Shaping a nanobody against Phi92_gp026

The nanobody covers a surface of Phi92_gp026 made of one side of a helix, a strand and nearby loops, where charged, polar and aromatic side chains mix. All structures and changes in binding described here come from computation, with none measured.

Target sequence: MTVADKMRELAENAELNKAKESLQNIYAYIERAAKDGDREAAIYTLYPTFVKVSLDAEGFSTFIDTETSHYDENFTRIVIRW

Starting nanobody: EVQLVESGGGLVQPGGSLTLSCAASGFTLSDNAIAWYRQAPGKKRELVAGINDEGNKLYMDSVKGRFTISRDNAKNSVYLQMNSLRAEDTAVYYCATQLKRSYFVFSGPGDMDLWGQGTLVTVSS

Numbering is sequential along each chain, not by an antibody scheme. Every edit is to the nanobody, in its binding loops (CDRs), and each mutant is compared with the template, the best design so far. The starting template has no reliably predicted position on the target.

Problem: What do N52T and K57T do in CDR2, where neither original residue has defined contacts?

Solution: The predicted effect is neutral, and the template stays. The mutant still has no settled position, so there are no contacts to interpret.

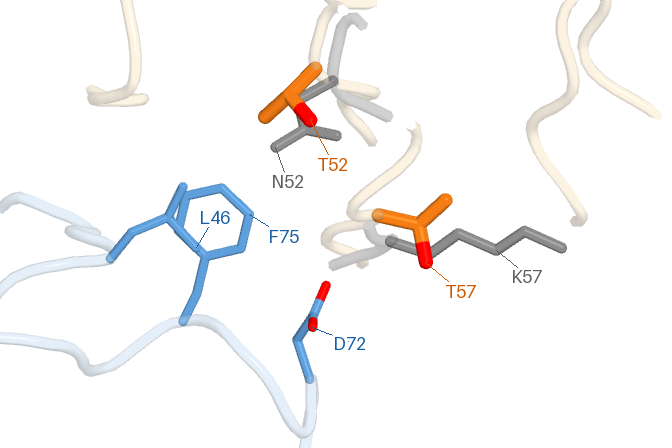
K57T and N52T are shown with target L46, D72 and F75, old side chains in gray, new ones in orange and target residues in blue. Only one of the repeated predictions is pictured each time, with dashes for its possible hydrogen bonds; the discussion ignores those that don't recur across predictions.

Problem: N56 in CDR2 and D111 in CDR3 also lack defined partners. What follows from N56K and D111H?

Solution: The mutant is more likely to bind, by the model, and becomes the template. It now takes a definite position, with K56 against target L46 and H111 grazing target A28 and R32. Adding a positive charge and removing a negative one may suit this surface's acidic patches, though neither edit is tested alone.

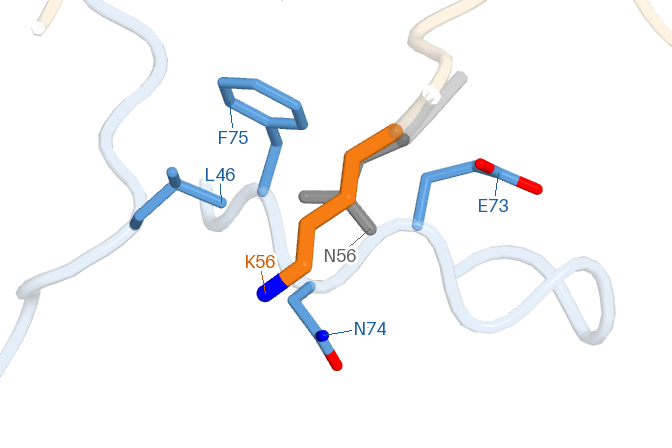
N56K is shown with target L46, E73, N74 and F75.

Problem: In CDR3, V105 rests against target S22, N25, I26 and I43, and G110 has a backbone hydrogen bond to target R32. How do V105T and G110R fare?

Solution: The modelled interaction gets stronger, and both edits are kept. T105 still meets target I26 and hydrogen-bonds to S22, as threonine offers a hydroxyl on a valine-like shape. R110 keeps the backbone bond, lies along target Y29, R32 and A33, and forms salt bridges with D36 and D38. Both edits plausibly satisfy polar groups that the old residues could not. Nearby, F104 gains contact with target K18 and Y47, G108 gains a backbone bond to target Y29, and Y103 loses one to target N25.

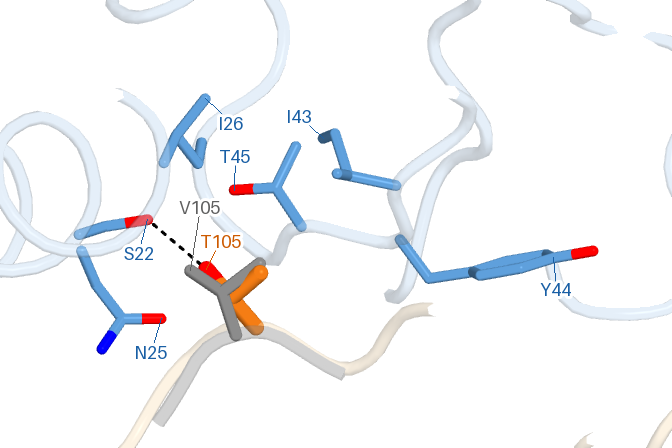
V105T appears among target S22, N25, I26 and I43.

Problem: K57 in CDR2 only brushes target E73 and F75, as Y103 in CDR3 does target E21. What comes of K57R and Y103F?

Solution: Predicted binding is about the same, so the template is unchanged. R57 makes a salt bridge and a backbone hydrogen bond with target E73, while F103 has no lasting partner. A new salt bridge need not improve a design overall.

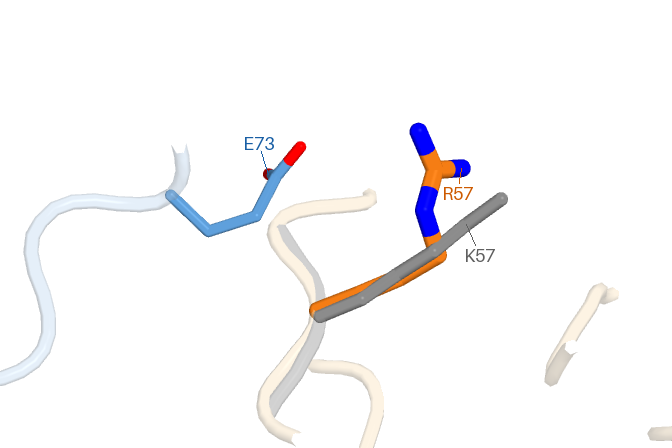
K57R is drawn beside target E73.

Problem: In CDR3, F106 pairs its backbone with that of target Y44 and leans on target F75, while G108 has a backbone hydrogen bond to target Y29. What happens with F106L and G108A?

Solution: The predicted effect is strongly negative, and the edits are dropped. The nanobody loses its defined position. The aromatic ring may be needed at 106, or the loop may depend on glycine's small size and flexibility at 108.

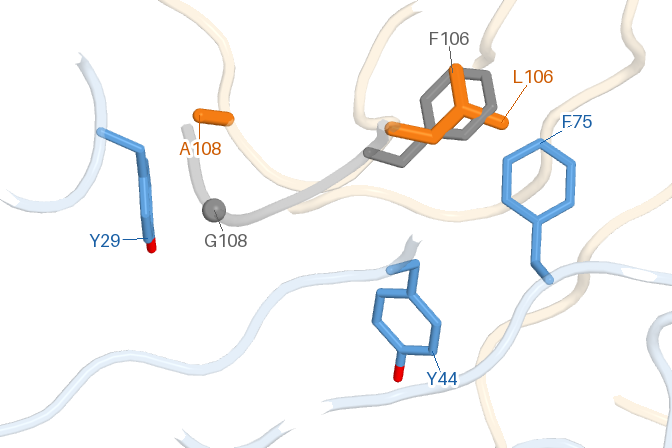
F106L and G108A are shown with target Y29, Y44 and F75.

Problem: CDR3 residues S102 and Y103 lightly touch target N25 and E21, respectively. What do S102N and Y103R change?

Solution: The predicted effect is positive, making this the template. N102 hydrogen-bonds to target N25, and R103 forms a salt bridge with target E21. Matching amide to amide and base to acid probably suits this exposed helix. Target N25 also gains a backbone bond with binder R101 while losing bonds to binder Q98 and H111, and K56 eases off target L46.

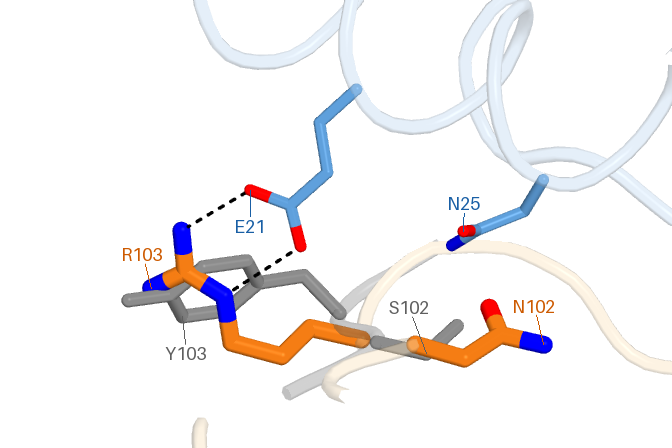
Y103R and S102N appear with target E21 and N25.

Problem: K57 skims target E73 and F75, while R110 lies along the target helix and pairs with its neighbouring acids, D36 and D38. What about K57M and R110V?

Solution: By the model, this mutant is far less likely to bind, and it is set aside. It cannot be placed reliably. Both edits remove a positive charge, but the loss at 110 seems more important, since valine cannot form arginine's salt bridges.

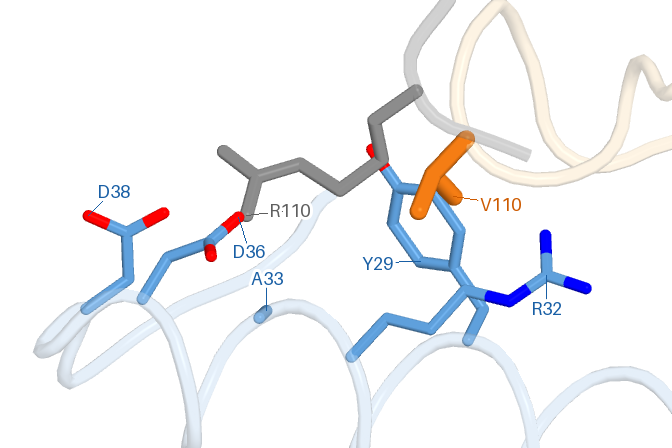
R110V, laid onto the earlier design's pose, is shown with target Y29, R32, A33, D36 and D38.

Problem: K56 grazes target L46, N74 and F75, and R110 reaches across target Y29, R32 and A33 to D36 and D38. How do K56A and R110W compare?

Solution: The modelled interaction gets much weaker, so the template stands. A56 settles against the residues that lysine grazed. W110 covers target Y29 and R32 but makes no salt bridges, suggesting that bulk cannot replace charge here, although K56A may contribute.

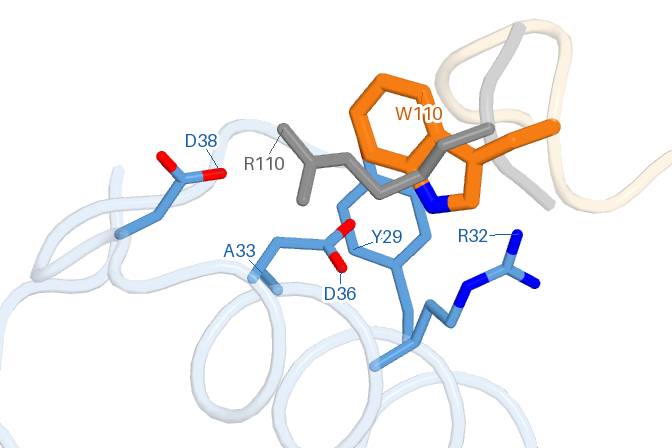
R110W is drawn with target Y29, R32, A33, D36 and D38.

Problem: In CDR3, R101 has a salt bridge to target E21 and a backbone bond to target N25, while F106 meets target Y44 and F75. Where do R101Y and F106Y lead?

Solution: They have a large negative predicted effect and are discarded. No dependable binding position remains. The lost charge at 101 could be responsible, as could a poor fit for the added hydroxyl at 106.

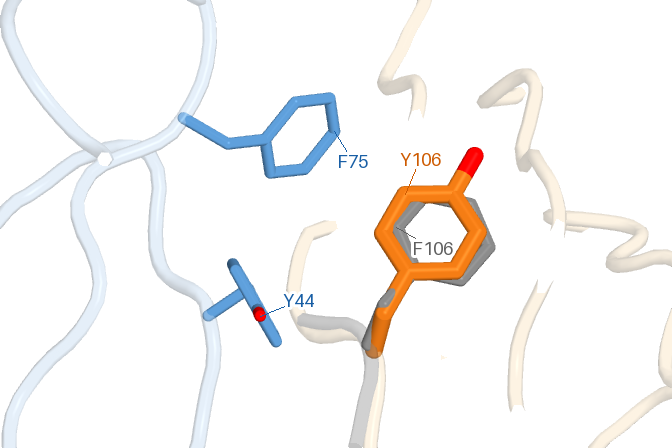
F106Y appears with target Y44 and F75.

Problem: In CDR3, S107 and R110 both touch target Y29, and R110 also pairs with target D36 and D38. What results from S107N and R110H?

Solution: Binding becomes much less likely in the model, and neither edit is kept. N107 still touches target Y29. H110 hydrogen-bonds to target D36 without salt bridges, probably because histidine is shorter and mostly uncharged. R103 also loses its salt bridge to target E21, and R101 its backbone bond to target N25.

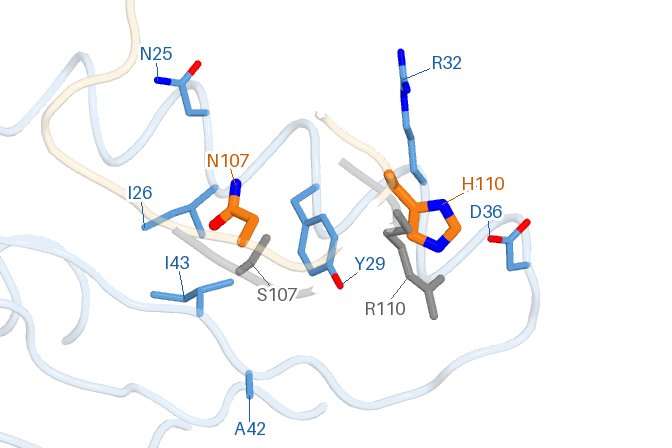
R110H and S107N are shown among target residues including Y29, R32 and D36.

Problem: T105 hydrogen-bonds to target S22 and touches I26, and its neighbour F106 engages target Y44 and F75. What is the effect of T105Y and F106L?

Solution: It is predicted to be strongly negative, leaving the template in place. The mutant finds no clear position. Tyrosine may overfill a spot that accepts valine or threonine, and the ring at 106 is again missing.

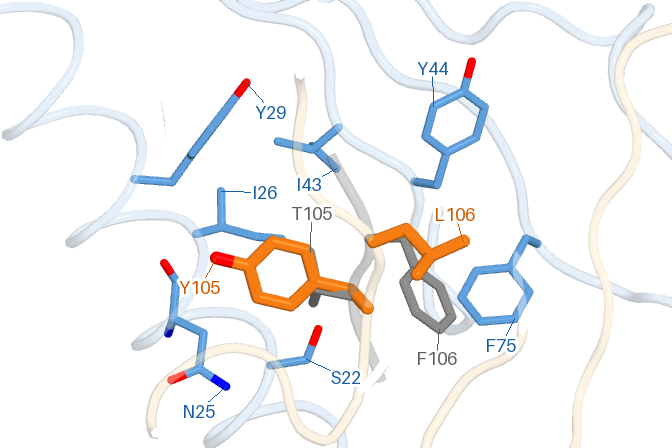
T105Y and F106L appear with target S22, I26, Y44 and F75.

Problem: K57 in CDR2 sits loosely by target E73 and F75, and H111 in CDR3 rests on target Y29. How does the model respond to K57Y and H111K?

Solution: The modelled interaction becomes far weaker, and the template is retained. With the placement now uncertain, contacts cannot explain why, though the histidine ring may matter against target Y29.

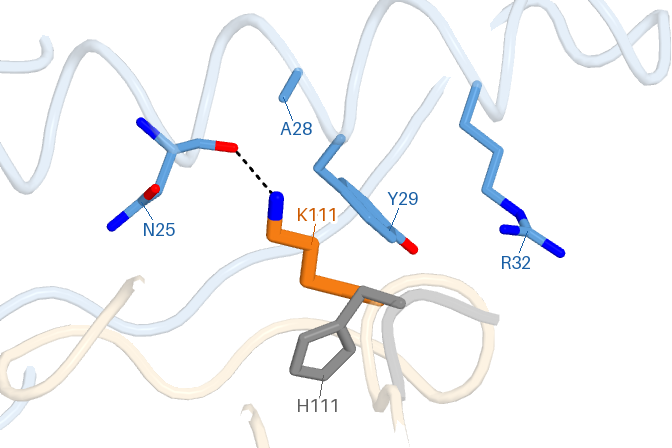
H111K is drawn with target N25, A28, Y29 and R32.

Problem: K56 brushes target L46, N74 and F75. F104 in CDR3 lies among target K18, E21, L46 and Y47, bonding backbone to backbone with L46. What do K56V and F104W bring?

Solution: This mutant is much less likely to bind, by the model, and is dropped. V56 touches target F75, while W104 keeps the old contacts and adds a hydrogen bond to target E21. These contacts do not explain the result.

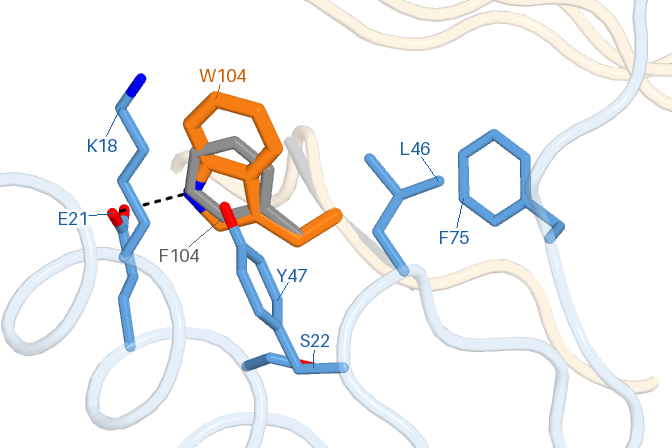
F104W is shown with target K18, E21, L46 and Y47.

Problem: F104 and F106 pair with the target backbone at L46 and Y44, and touch target Y47 and F75, respectively. What if they are edited to F104Y and F106V?

Solution: The predicted interaction weakens sharply, so the template holds. As in every other mutant replacing F106, a defined position is lost. That pattern suggests a need for phenylalanine there, without clearing F104Y.

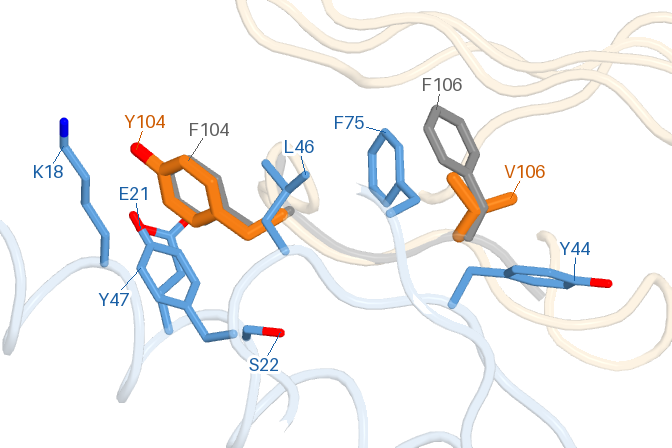
F104Y and F106V appear with target Y44, L46, Y47 and F75.

Problem: F104 contacts target K18, E21, L46 and Y47, and S107 leans on target Y29. How do F104D and S107G turn out?

Solution: The predicted effect is positive, and both enter the template. D104 hydrogen-bonds to target S22 and stays against L46, while G107 only grazes target Y29 and A42. Binder D61 and K64 reach target H70 and K56 returns to target L46, though Y59 leaves target E73. The smaller side chains may let the nanobody settle differently, but their roles cannot be separated.

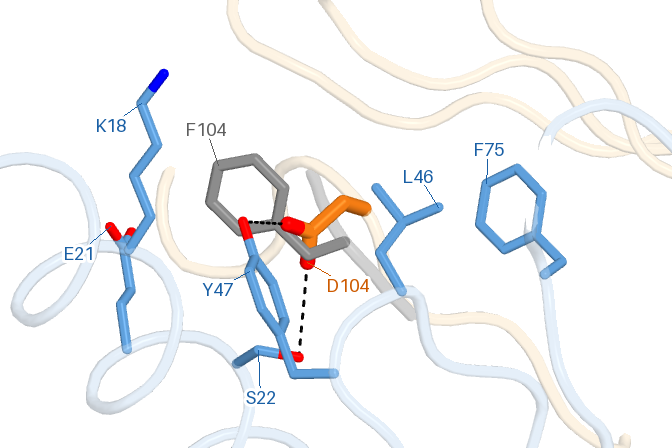
F104D is drawn with target K18, E21, S22, L46 and Y47.

Problem: K56 now lies against target L46, E73 and F75, and D104 engages target S22 and L46. What follows from K56N and D104S?

Solution: The modelled interaction gets weaker, and the edits are left behind. N56 retains only target F75. S104 touches target L46 and Y47 and bonds to the L46 backbone, but the bond to target S22 disappears, as do the contacts with target H70. Losing lysine's reach or aspartate's hydrogen bond could account for the decline.

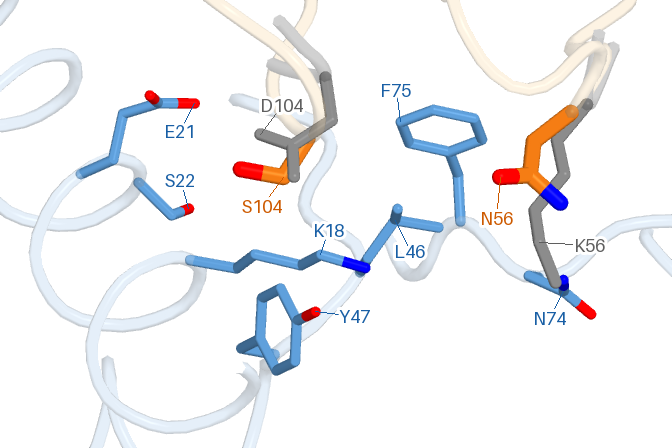
D104S and K56N are shown with target S22, L46, Y47 and F75.

Problem: Binder L29 in CDR1 has no persistent target contact, and N52 in CDR2 rests on target F75. What do L29F and N52T do?

Solution: The mutant is more likely to bind, by the model, and becomes the template. F29 also stays off the target, and T52 still meets target F75. K56 loses its contact with target F75, and D61 and K64 leave target H70. The contacts offer no explanation, though an effect on loop shape is possible.

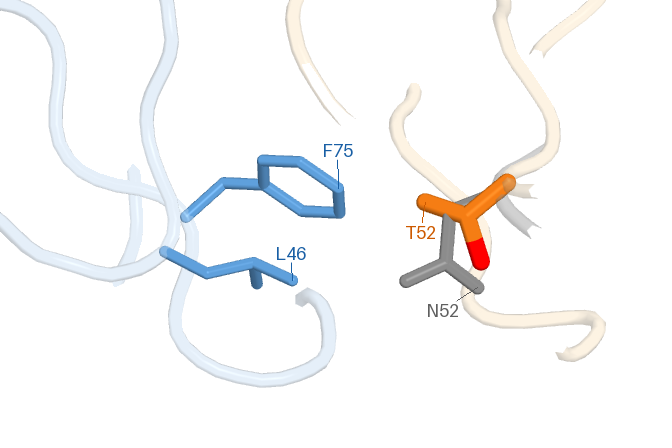
N52T appears with target L46 and F75.

This last template is the best design overall, predicted to be far more likely to bind than the start. It carries L29F, N52T, N56K, S102N, Y103R, F104D, V105T, S107G, G110R and D111H.

Final nanobody: EVQLVESGGGLVQPGGSLTLSCAASGFTFSDNAIAWYRQAPGKKRELVAGITDEGKKLYMDSVKGRFTISRDNAKNSVYLQMNSLRAEDTAVYYCATQLKRNRDTFGGPRHMDLWGQGTLVTVSS

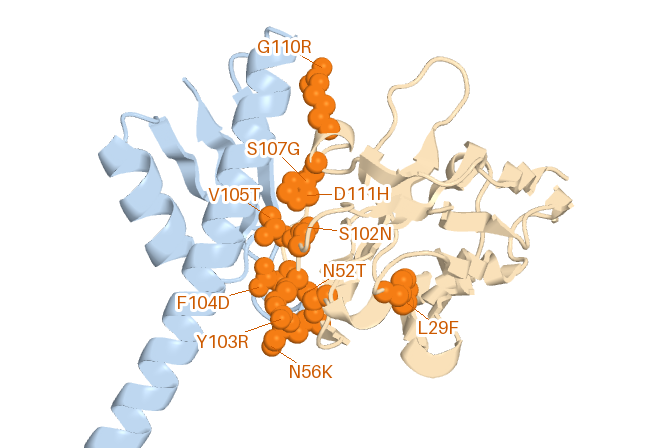
The whole final complex shows the target in pale blue and the binder in pale orange, with side chains that differ from the start as orange spheres.

The predictions favor a CDR3 that matches the target helix with polar and charged groups. Arginines at 101 and 103 face target E21, asparagine at 102 meets target N25, and compact hydrogen-bonding residues, D104 and T105, meet target S22. A long, positive arginine at 110 reaches target D36 and D38, while G108 and H111 engage target Y29.

Beside the helix, they favor phenylalanine at 106, paired with the backbone of target Y44 and resting against Y44 and F75. Hydrophobic binder residues L47, L58 and M60 help cover that aromatic patch, with T52 on target F75 and a long lysine at 56 on target L46.

The predictions argue against replacing F106, removing the charge at 110 or replacing K56, and more tentatively against enlarging 104, 105 or 108. Because the edits come in pairs, these preferences are inferred from patterns across mutants, and extra contacts alone do not ensure stronger predicted binding.